The target is the bacterial ribonuclease VapC.

Target sequence: MKYYLDTNICIYFLKGQYSQLLNIIMSHSPADIKISSMVKAELLYGAEKSKKKNENLEKVKKFLLPFEIIPFDDKATVEYSVIRAKMEKTGIVIGPNDLIIAATVLSRSGILVTNNEKEFGRIPGLTVENWLFKQKPNPRI

Starting antibody Fv, with heavy (HC) and light (LC) chains each numbered sequentially: VH: QITLKESGPTLVKPTQTLTLTCTVSGFSLTSASIHWIRQPPGKALEWLGVIYSSGVSGYNAAFMSRLTITKDNSKNQVVLTMNNMDPVDTATYYCARSFSMRDPLEYWGQGTLVTVSS VL: DIQMTQSPSSLSASVGDRVTITCKASQDIEDSLAWYQQKPGKAPKLLIYDASTRATGVPDRFSGSGYGTDFTFTISSLQPEDIATYFCQQYDSSDLTFGQGTKLEIK

Modelled complex:
């Protein structure tokens, strides 16, 4: 199975805010963890606008280094059109970047890892996991 | 044919640790989430926790301090461990499958009654 | 946590009657609601999901409706084999919660 990390999950990893998240990500082969190009774009944008721009750009680049970046390609455009049409029929509003992320994951039959369960859980056919959901606290080192 | 079956002890003494195994067939544990639910006699169902296809577990806060859910994908087994059992924990314990988050519990095991008494 | 309040707690009806059970969520769960049938000594069986969609193989007499916080489960014409406890369950959050159940008996 291939696990696609959303932007917020990546940020939590980079900040070290949830030790169980760090352990879970480190327990998987780098080959099983994927980053959509839109998530990469959002991470780079966040670093570009930050007070410590150069430091944060280096942290993002170092974080991304072991993981494959999956493009929003022709297969993903088909998934995007389908899910956007279905969501509009039901009146559910999904952020445009989140649609692109979901479409990329769907096109590769991946699992999206996110803490935004309600937004992404509404997308038909998308398998979602929340690796921050009700985790046990880490013991002190 | 999709099946889930709970196995383990039917009698546990107070303070002991309960270990239950859910054995699945007809699907891969890498493609579904497994939940543990219990039902005290004559009472409502209580959700205990979930283990995702990834091996990540999530727990009901009321049980989190004494509950652990693990799995072995190659053995088709999900294991529930519950420490410090008390007579109020007497219940039928079920495992059930969902495909993903925000999905119903499609398939349930038959359940196993666990009695906690001296 | 999202609390699910079911009513009535028990119900007695005759074969052929229309039976209605309600379920109320403590907050907006949209249509993320399932109804289960549990016969004595048996595991729960999924009847309705997404508030109104019948699961595969479920007879037409079972139906569900609702959105948001107020949900209804209906058996259009009660059959003898429908003796069971029925309960709702929300899955809007991963922290799943169940209604307390409605015990249905035949007069």
């Amino acid at each position: 199975m291939k696990y696609y990390l959303d932007t917020n999950i990546c940020i939590y990893f980079l900040k070290g805010q949830y030790s169980q998240l760090l352990n879970i990500i480190m327990s998987h082969s780098p080959a099983d963890i994927k980053i959509s190009s839109m998530v990469k774009a959002e991470l780079l944008y966040g670093a570009e606008k930050s007070k410590k721009k150069n430091e944060n750009l280096e942290k993002v680049k170092k974080f991304l280094l072991p993981f494959e970046i999956i493009p929003f390609d022709d297969k993903a455009t088909v998934e995007y059109s389908v899910i956007r049409a279905k969501m509009e029929k039901t009146g559910i509003v999904i952020g445009p970047n989140d649609l692109i992320i979901a479409a990329t994951v769907l096109s590769r039959s991946g699992i999206l890892v996110t803490n935004n369960e309600k937004e992404f859980g509404r997308i038909p056919g998308l398998t979602v996991e929340n690796w921050l959901f009700k985790q046990k606290p880490n013991p002190r080192i | 044919q999709i099946t889930l079956k709970e196995s383990g002890p039917t009698l546990v003494k107070p303070t002991q640790t309960l270990t239950l195994t859910c054995t699945v067939s007809g699907f891969s544990l890498t493609s579904a989430s497994i939940h543990w639910i219990r039902q005290p006699p004559g009472k409502a169902l209580e959700w205990l926790g979930v283990i995702y296809s990834s091996g990540v577990s999530g727990y009901n806060a009321a049980f989190m301090s004494r509950l652990t859910i693990t799995k072995d994908n190659s053995k088709n087994q999900v294991v529930l461990t519950m420490n410090n059992m008390d007579p109020v924990d007497t219940a039928t314990y079920y495992c059930a499958r969902s495909f993903s988050m925000r999905d119903p519990l499609e398939y349930w095991g038959q359940g196993t009654l666990v009695t906690v008494s001296s | 946590d999202i609390q699910m309040t079911q009513s009535p707690s028990s119900l007695s009806a005759s074969v052929g009657d229309r039976v209605t059970i309600t379920c109320k969520a403590s907050q907006d769960i949209e249509d993320s609601l399932a109804w289960y049938q549990q016969k004595p000594g048996k595991a729960p069986k999924l009847l309705i999901y997404d508030a109104s969609t019948r699961a595969t193989g479920v007879p037409d007499r079972f139906s569900g409706s609702g959105y948001g916080t107020d949900f209804t489960f209906t058996i259009s014409s009660l059959q003898p084999e429908d003796i069971a406890t029925y309960f709702c369950q929300q899955y809007d959050s991963s922290d799943l919660t169940f209604g307390q159940g409605t015990k249905l008996e035949i007069k």

All structures and effects on binding described here come from computer modelling, not from measurement.

## Round 1: HC 30 and 100

Q: What happens with isoleucine in place of HC Thr30 and aspartate in place of HC Ser100?

A: Predicted affinity falls, so the starting design remains the current lead. HC Thr30, in CDR-H1, only grazes target Met1. HC Ser100, in CDR-H3, rests against target Thr127 and hydrogen-bonds to the Val128 backbone. The variant cannot be placed reliably, so its contacts are unknown. Aspartate may be a poor partner for backbone carbonyls, but neither change is tested alone.

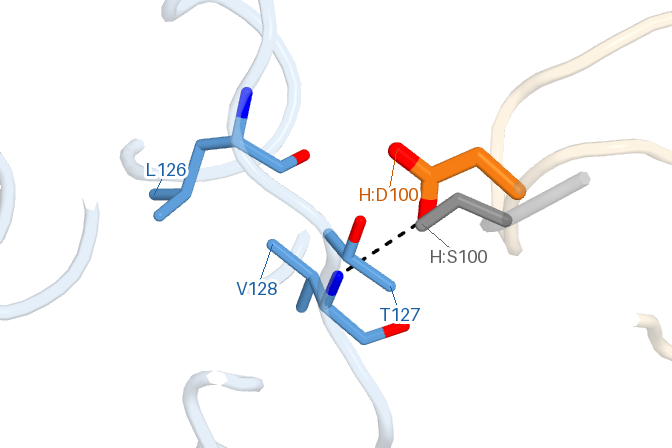
Aspartate (orange) in place of HC Ser100 (gray), with target Leu126, Thr127 and Val128 in blue. In every panel, a dashed line is a polar contact in that particular model; the text counts only contacts that most of the models share.

## Round 2: HC 53

Q: How does arginine in place of HC Ser53, in CDR-H2, fare?

A: Predicted affinity rises, and this becomes the current lead. Arginine gives up serine's side-chain hydrogen bond to target Glu129 but keeps the backbone one. It also reaches target Met1, Ile111 and Thr127, hydrogen-bonding to the last. Its long stem and polar tip probably suit this mixed surface, outweighing losses such as HC Ser54's contacts with target Trp131.

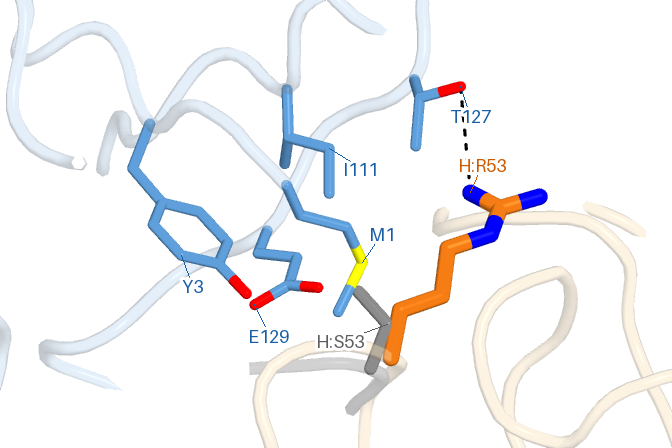
Arginine in place of HC Ser53, with target Met1, Ile111, Thr127 and Glu129.

## Round 3: HC 103

Q: What about histidine in place of HC Asp103, in CDR-H3?

A: It brings a large rise in predicted affinity and is kept. Aspartate has no lasting target contact, and histidine merely brushes target Gly121. HC Ser54 regains target Trp131, while HC Arg53 leaves target Met1. These small shifts do not explain so large an effect, though removing a negative charge may help.

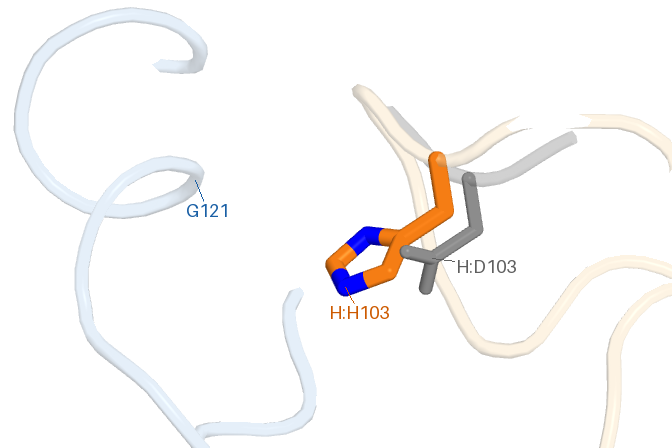
Histidine in place of HC Asp103, with target Gly121.

## Round 4: HC 99

Q: What does tryptophan in place of HC Phe99 do in the same loop?

A: Predicted affinity falls, and phenylalanine stays. Phenylalanine lies against target Gly125, while tryptophan covers both Gly125 and Leu126. More contact is therefore not always better. The larger ring may fit awkwardly, although the contacts do not show why.

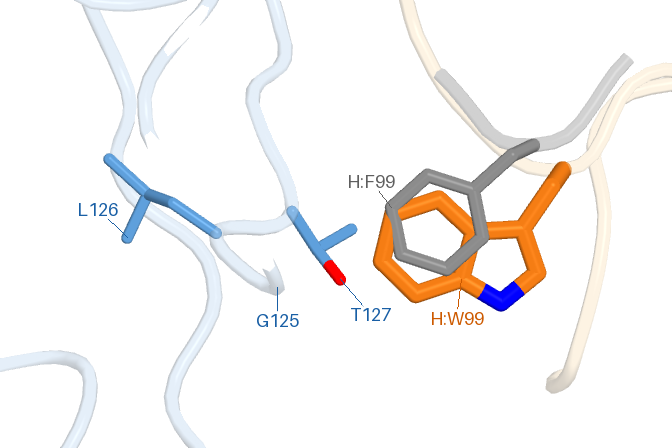
Tryptophan in place of HC Phe99, with target Gly125, Leu126 and Thr127.

## Round 5: HC 56

Q: What follows from tryptophan in place of HC Val56, in CDR-H2?

A: Predicted affinity falls sharply, and the current lead stands. Valine nestles against two hydrophobic target residues, Ile24 and Trp131. No trustworthy bound structure emerges with tryptophan, which is plausibly too bulky for this spot.

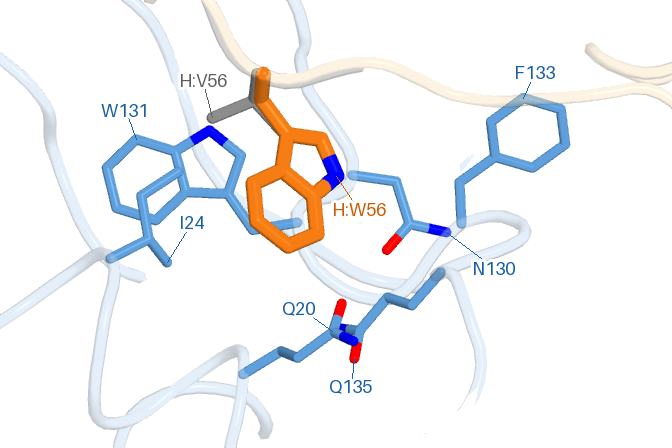
Tryptophan in place of HC Val56, with target residues including Ile24, Trp131 and Phe133.

## Round 6: HC 50 and 100

Q: What comes of isoleucine in place of HC Val50 together with asparagine in place of HC Ser100?

A: Predicted affinity rises, and both are carried forward. In CDR-H2, isoleucine reaches target Phe133, where the shorter valine has no steady contact. Asparagine keeps serine's hydrogen bond to the target Val128 backbone, adds one to the Leu126 backbone, and sits against Thr127 and Val128. An amide suits exposed backbone because it can both donate and accept hydrogen bonds. HC Tyr52 also gains bonds to target Glu117 and Asn130. Either change, or both, could account for the rise.

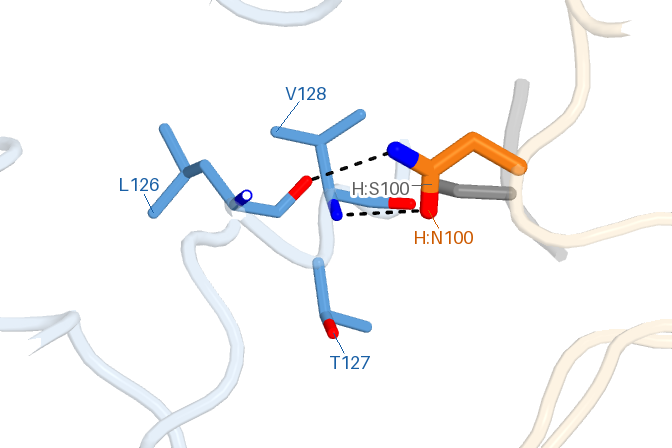
Asparagine in place of HC Ser100, with target Leu126, Thr127 and Val128.

## Round 7: HC 57

Q: How does the design respond to alanine in place of HC Ser57, in CDR-H2?

A: Predicted affinity holds about level, and the current lead keeps serine. Both residues hydrogen-bond to target Gln135 through their own backbone, so the hydroxyl seems to contribute little.

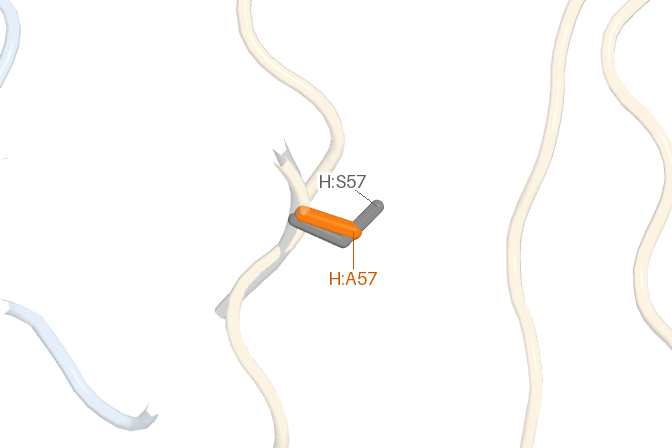
Alanine in place of HC Ser57, with no target residue near enough to draw.

## Round 8: HC 52 and 99

Q: What happens with arginine in place of HC Tyr52 and tyrosine in place of HC Phe99?

A: A steep fall in predicted affinity follows, and neither is kept. In CDR-H2, arginine retains contact with target Glu129 and the Asn130 backbone but loses the hydrogen bond to Glu117. HC Tyr99 loses phenylalanine's packing with target Gly125 and Leu126. Meanwhile, HC Ile50 leaves target Phe133, and HC Arg102 ends up near the likewise positive target Arg122. Either change could be responsible.

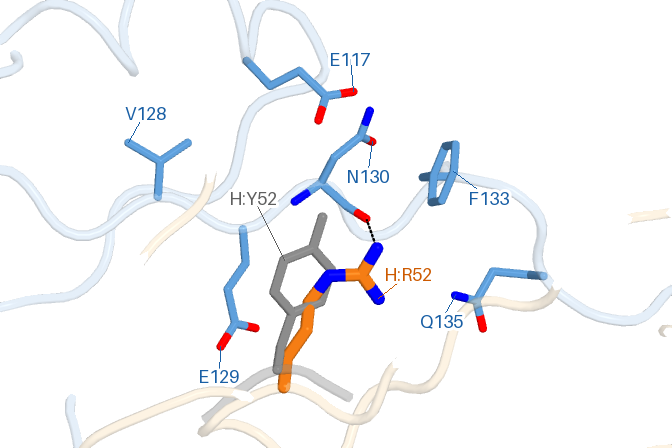
Arginine in place of HC Tyr52, with target Glu117, Glu129, Asn130 and Phe133.

## Round 9: HC 56

Q: With HC Ile50 and HC Asn100 now present, what does tryptophan in place of HC Val56 do?

A: Again predicted affinity falls sharply, and valine stays. Valine still touches target Ile24 and Trp131, whereas the tryptophan variant has no dependable placement. The same result in two backgrounds suggests a local limit on size.

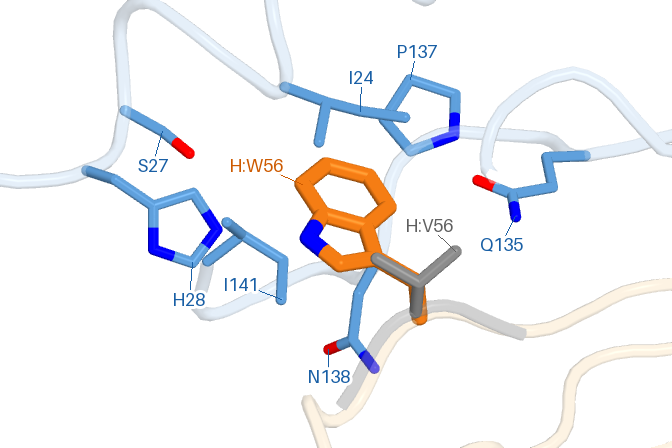
Tryptophan in place of HC Val56, with target residues including Ile24, His28 and Gln135.

## Round 10: HC 99 and 101

Q: How about aspartate in place of HC Phe99 and leucine in place of HC Met101, both in CDR-H3?

A: Predicted affinity falls a long way, so both are dropped. Aspartate makes none of the ring's contacts with target Gly125 and Leu126. Leucine, like methionine, touches target Glu117, but exchanges Phe133 for Val128. HC Tyr52 also loses its bond to target Glu117. Lost aromatic packing is a possible cause, though the two effects cannot be separated.

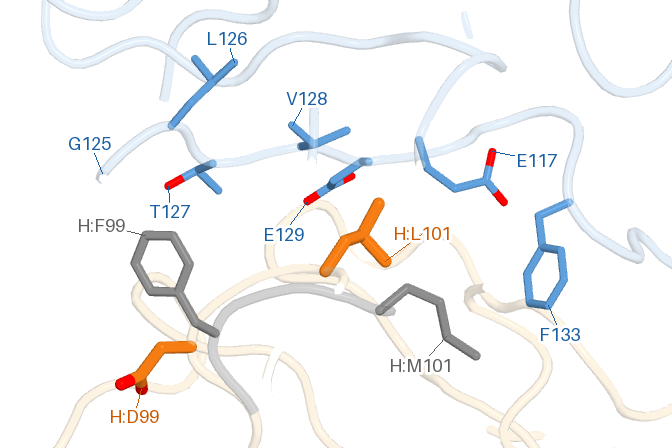
Aspartate in place of HC Phe99 and leucine in place of HC Met101, with target Glu117, Gly125, Leu126, Val128 and Phe133.

## Round 11: HC 52 and LC 94

Q: What results from arginine in place of HC Tyr52 and tyrosine in place of LC Ser94, in CDR-L3?

A: The fall in predicted affinity is large, and the current lead is unchanged. Arginine still leans on target Glu129 but lacks the hydrogen bonds to Glu117 and the Asn130 backbone. LC Tyr94 touches target Phe133 as serine does, while HC Ile50 loses that contact. Arginine at HC 52 is the common suspect here and in round 8, but it is never tested alone.

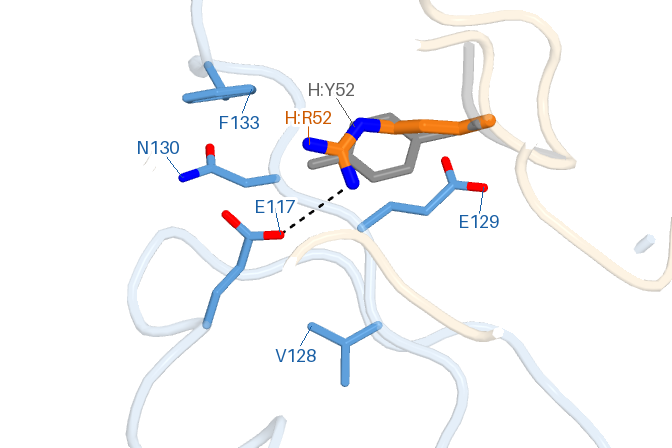
Arginine in place of HC Tyr52, with target Glu117, Val128, Glu129, Asn130 and Phe133.

## Round 12: HC 101

Q: What is the effect of proline in place of HC Met101?

A: Predicted affinity falls, and methionine is retained. Methionine lies against target Glu117 and Phe133, while proline only skims Glu117 and Val128. HC Tyr52 loses its bond to target Glu117, and HC Phe99 slips off target Leu126. Proline's short, rigid ring probably costs reach and may reshape the loop.

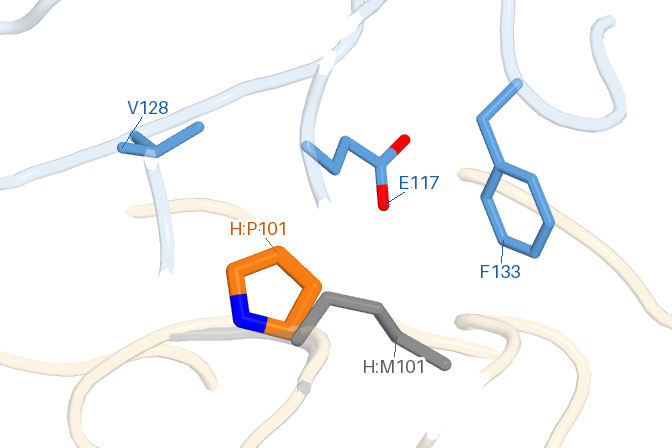
Proline in place of HC Met101, with target Glu117, Val128 and Phe133.

## Round 13: HC 33

Q: How does valine in place of HC Ser33, in CDR-H1, turn out?

A: Predicted affinity rises, and valine joins the current lead. Neither residue steadily touches the target, but HC His103 gains a hydrogen bond to the target Gly121 backbone. Valine may act indirectly by helping to position CDR-H3.

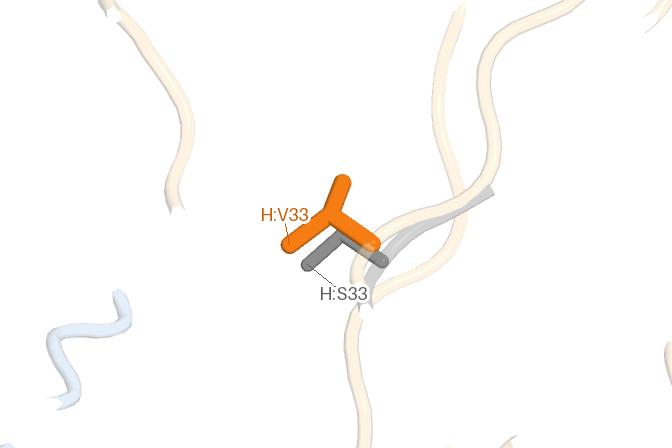
Valine in place of HC Ser33, with no target residue close enough to show.

## Round 14: HC 53

Q: What does asparagine in place of HC Arg53 do?

A: With this change predicted affinity falls, so arginine stays. Asparagine keeps the contact with target Ile111 and the backbone bond to Glu129 but no longer reaches Thr127. HC Thr30 also loses target Met1, and HC Arg102 loses target Glu117. As the comparison with serine suggests too, length seems to matter here.

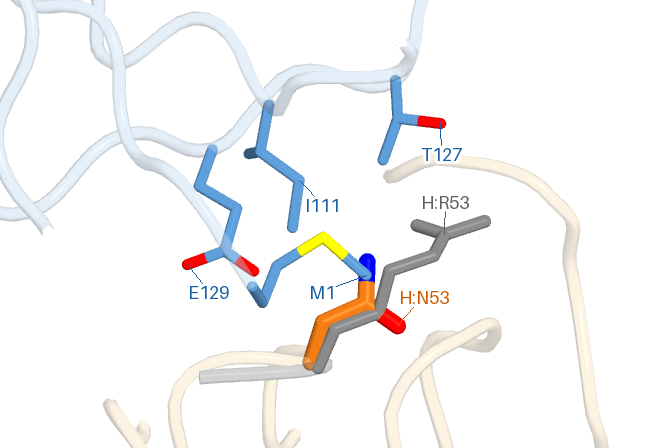
Asparagine in place of HC Arg53, with target Met1, Ile111, Thr127 and Glu129.

## The resulting design

The best design is that of round 13, with predicted affinity far above the start. It carries HC Val33, Ile50, Arg53, Asn100 and His103.

Its sequence: VH: QITLKESGPTLVKPTQTLTLTCTVSGFSLTSAVIHWIRQPPGKALEWLGIIYRSGVSGYNAAFMSRLTITKDNSKNQVVLTMNNMDPVDTATYYCARSFNMRHPLEYWGQGTLVTVSS VL: DIQMTQSPSSLSASVGDRVTITCKASQDIEDSLAWYQQKPGKAPKLLIYDASTRATGVPDRFSGSGYGTDFTFTISSLQPEDIATYFCQQYDSSDLTFGQGTKLEIK

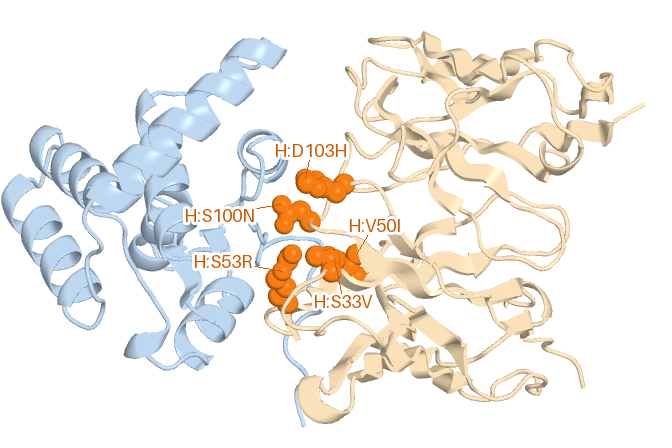
The whole complex, with the target pale blue, the binder pale orange and the changed side chains as orange spheres.

The predictions favor a binder that follows the target from Gly125 to Lys136 with CDR-H2 and CDR-H3. They prefer a long arginine at HC 53, a compact valine at HC 56, phenylalanine at HC 99 and a flexible methionine at HC 101. Hydrophobic HC Ile50 and backbone-binding HC Asn100 are favored as a pair, alongside the hydrogen-bonding HC Tyr52. HC His103 and HC Val33 help with little or no direct contact. LC Glu30, Asp92 and Asp95, never varied, form modelled salt bridges with target Arg122, Lys118 and Lys134, respectively.

The predictions disfavor tryptophan at HC 56 or 99, proline at HC 101, short polar residues at HC 53 and aspartate at HC 103. Arginine at HC 52 and aspartate at HC 99 or 100 also look best avoided, though that evidence comes only from paired changes.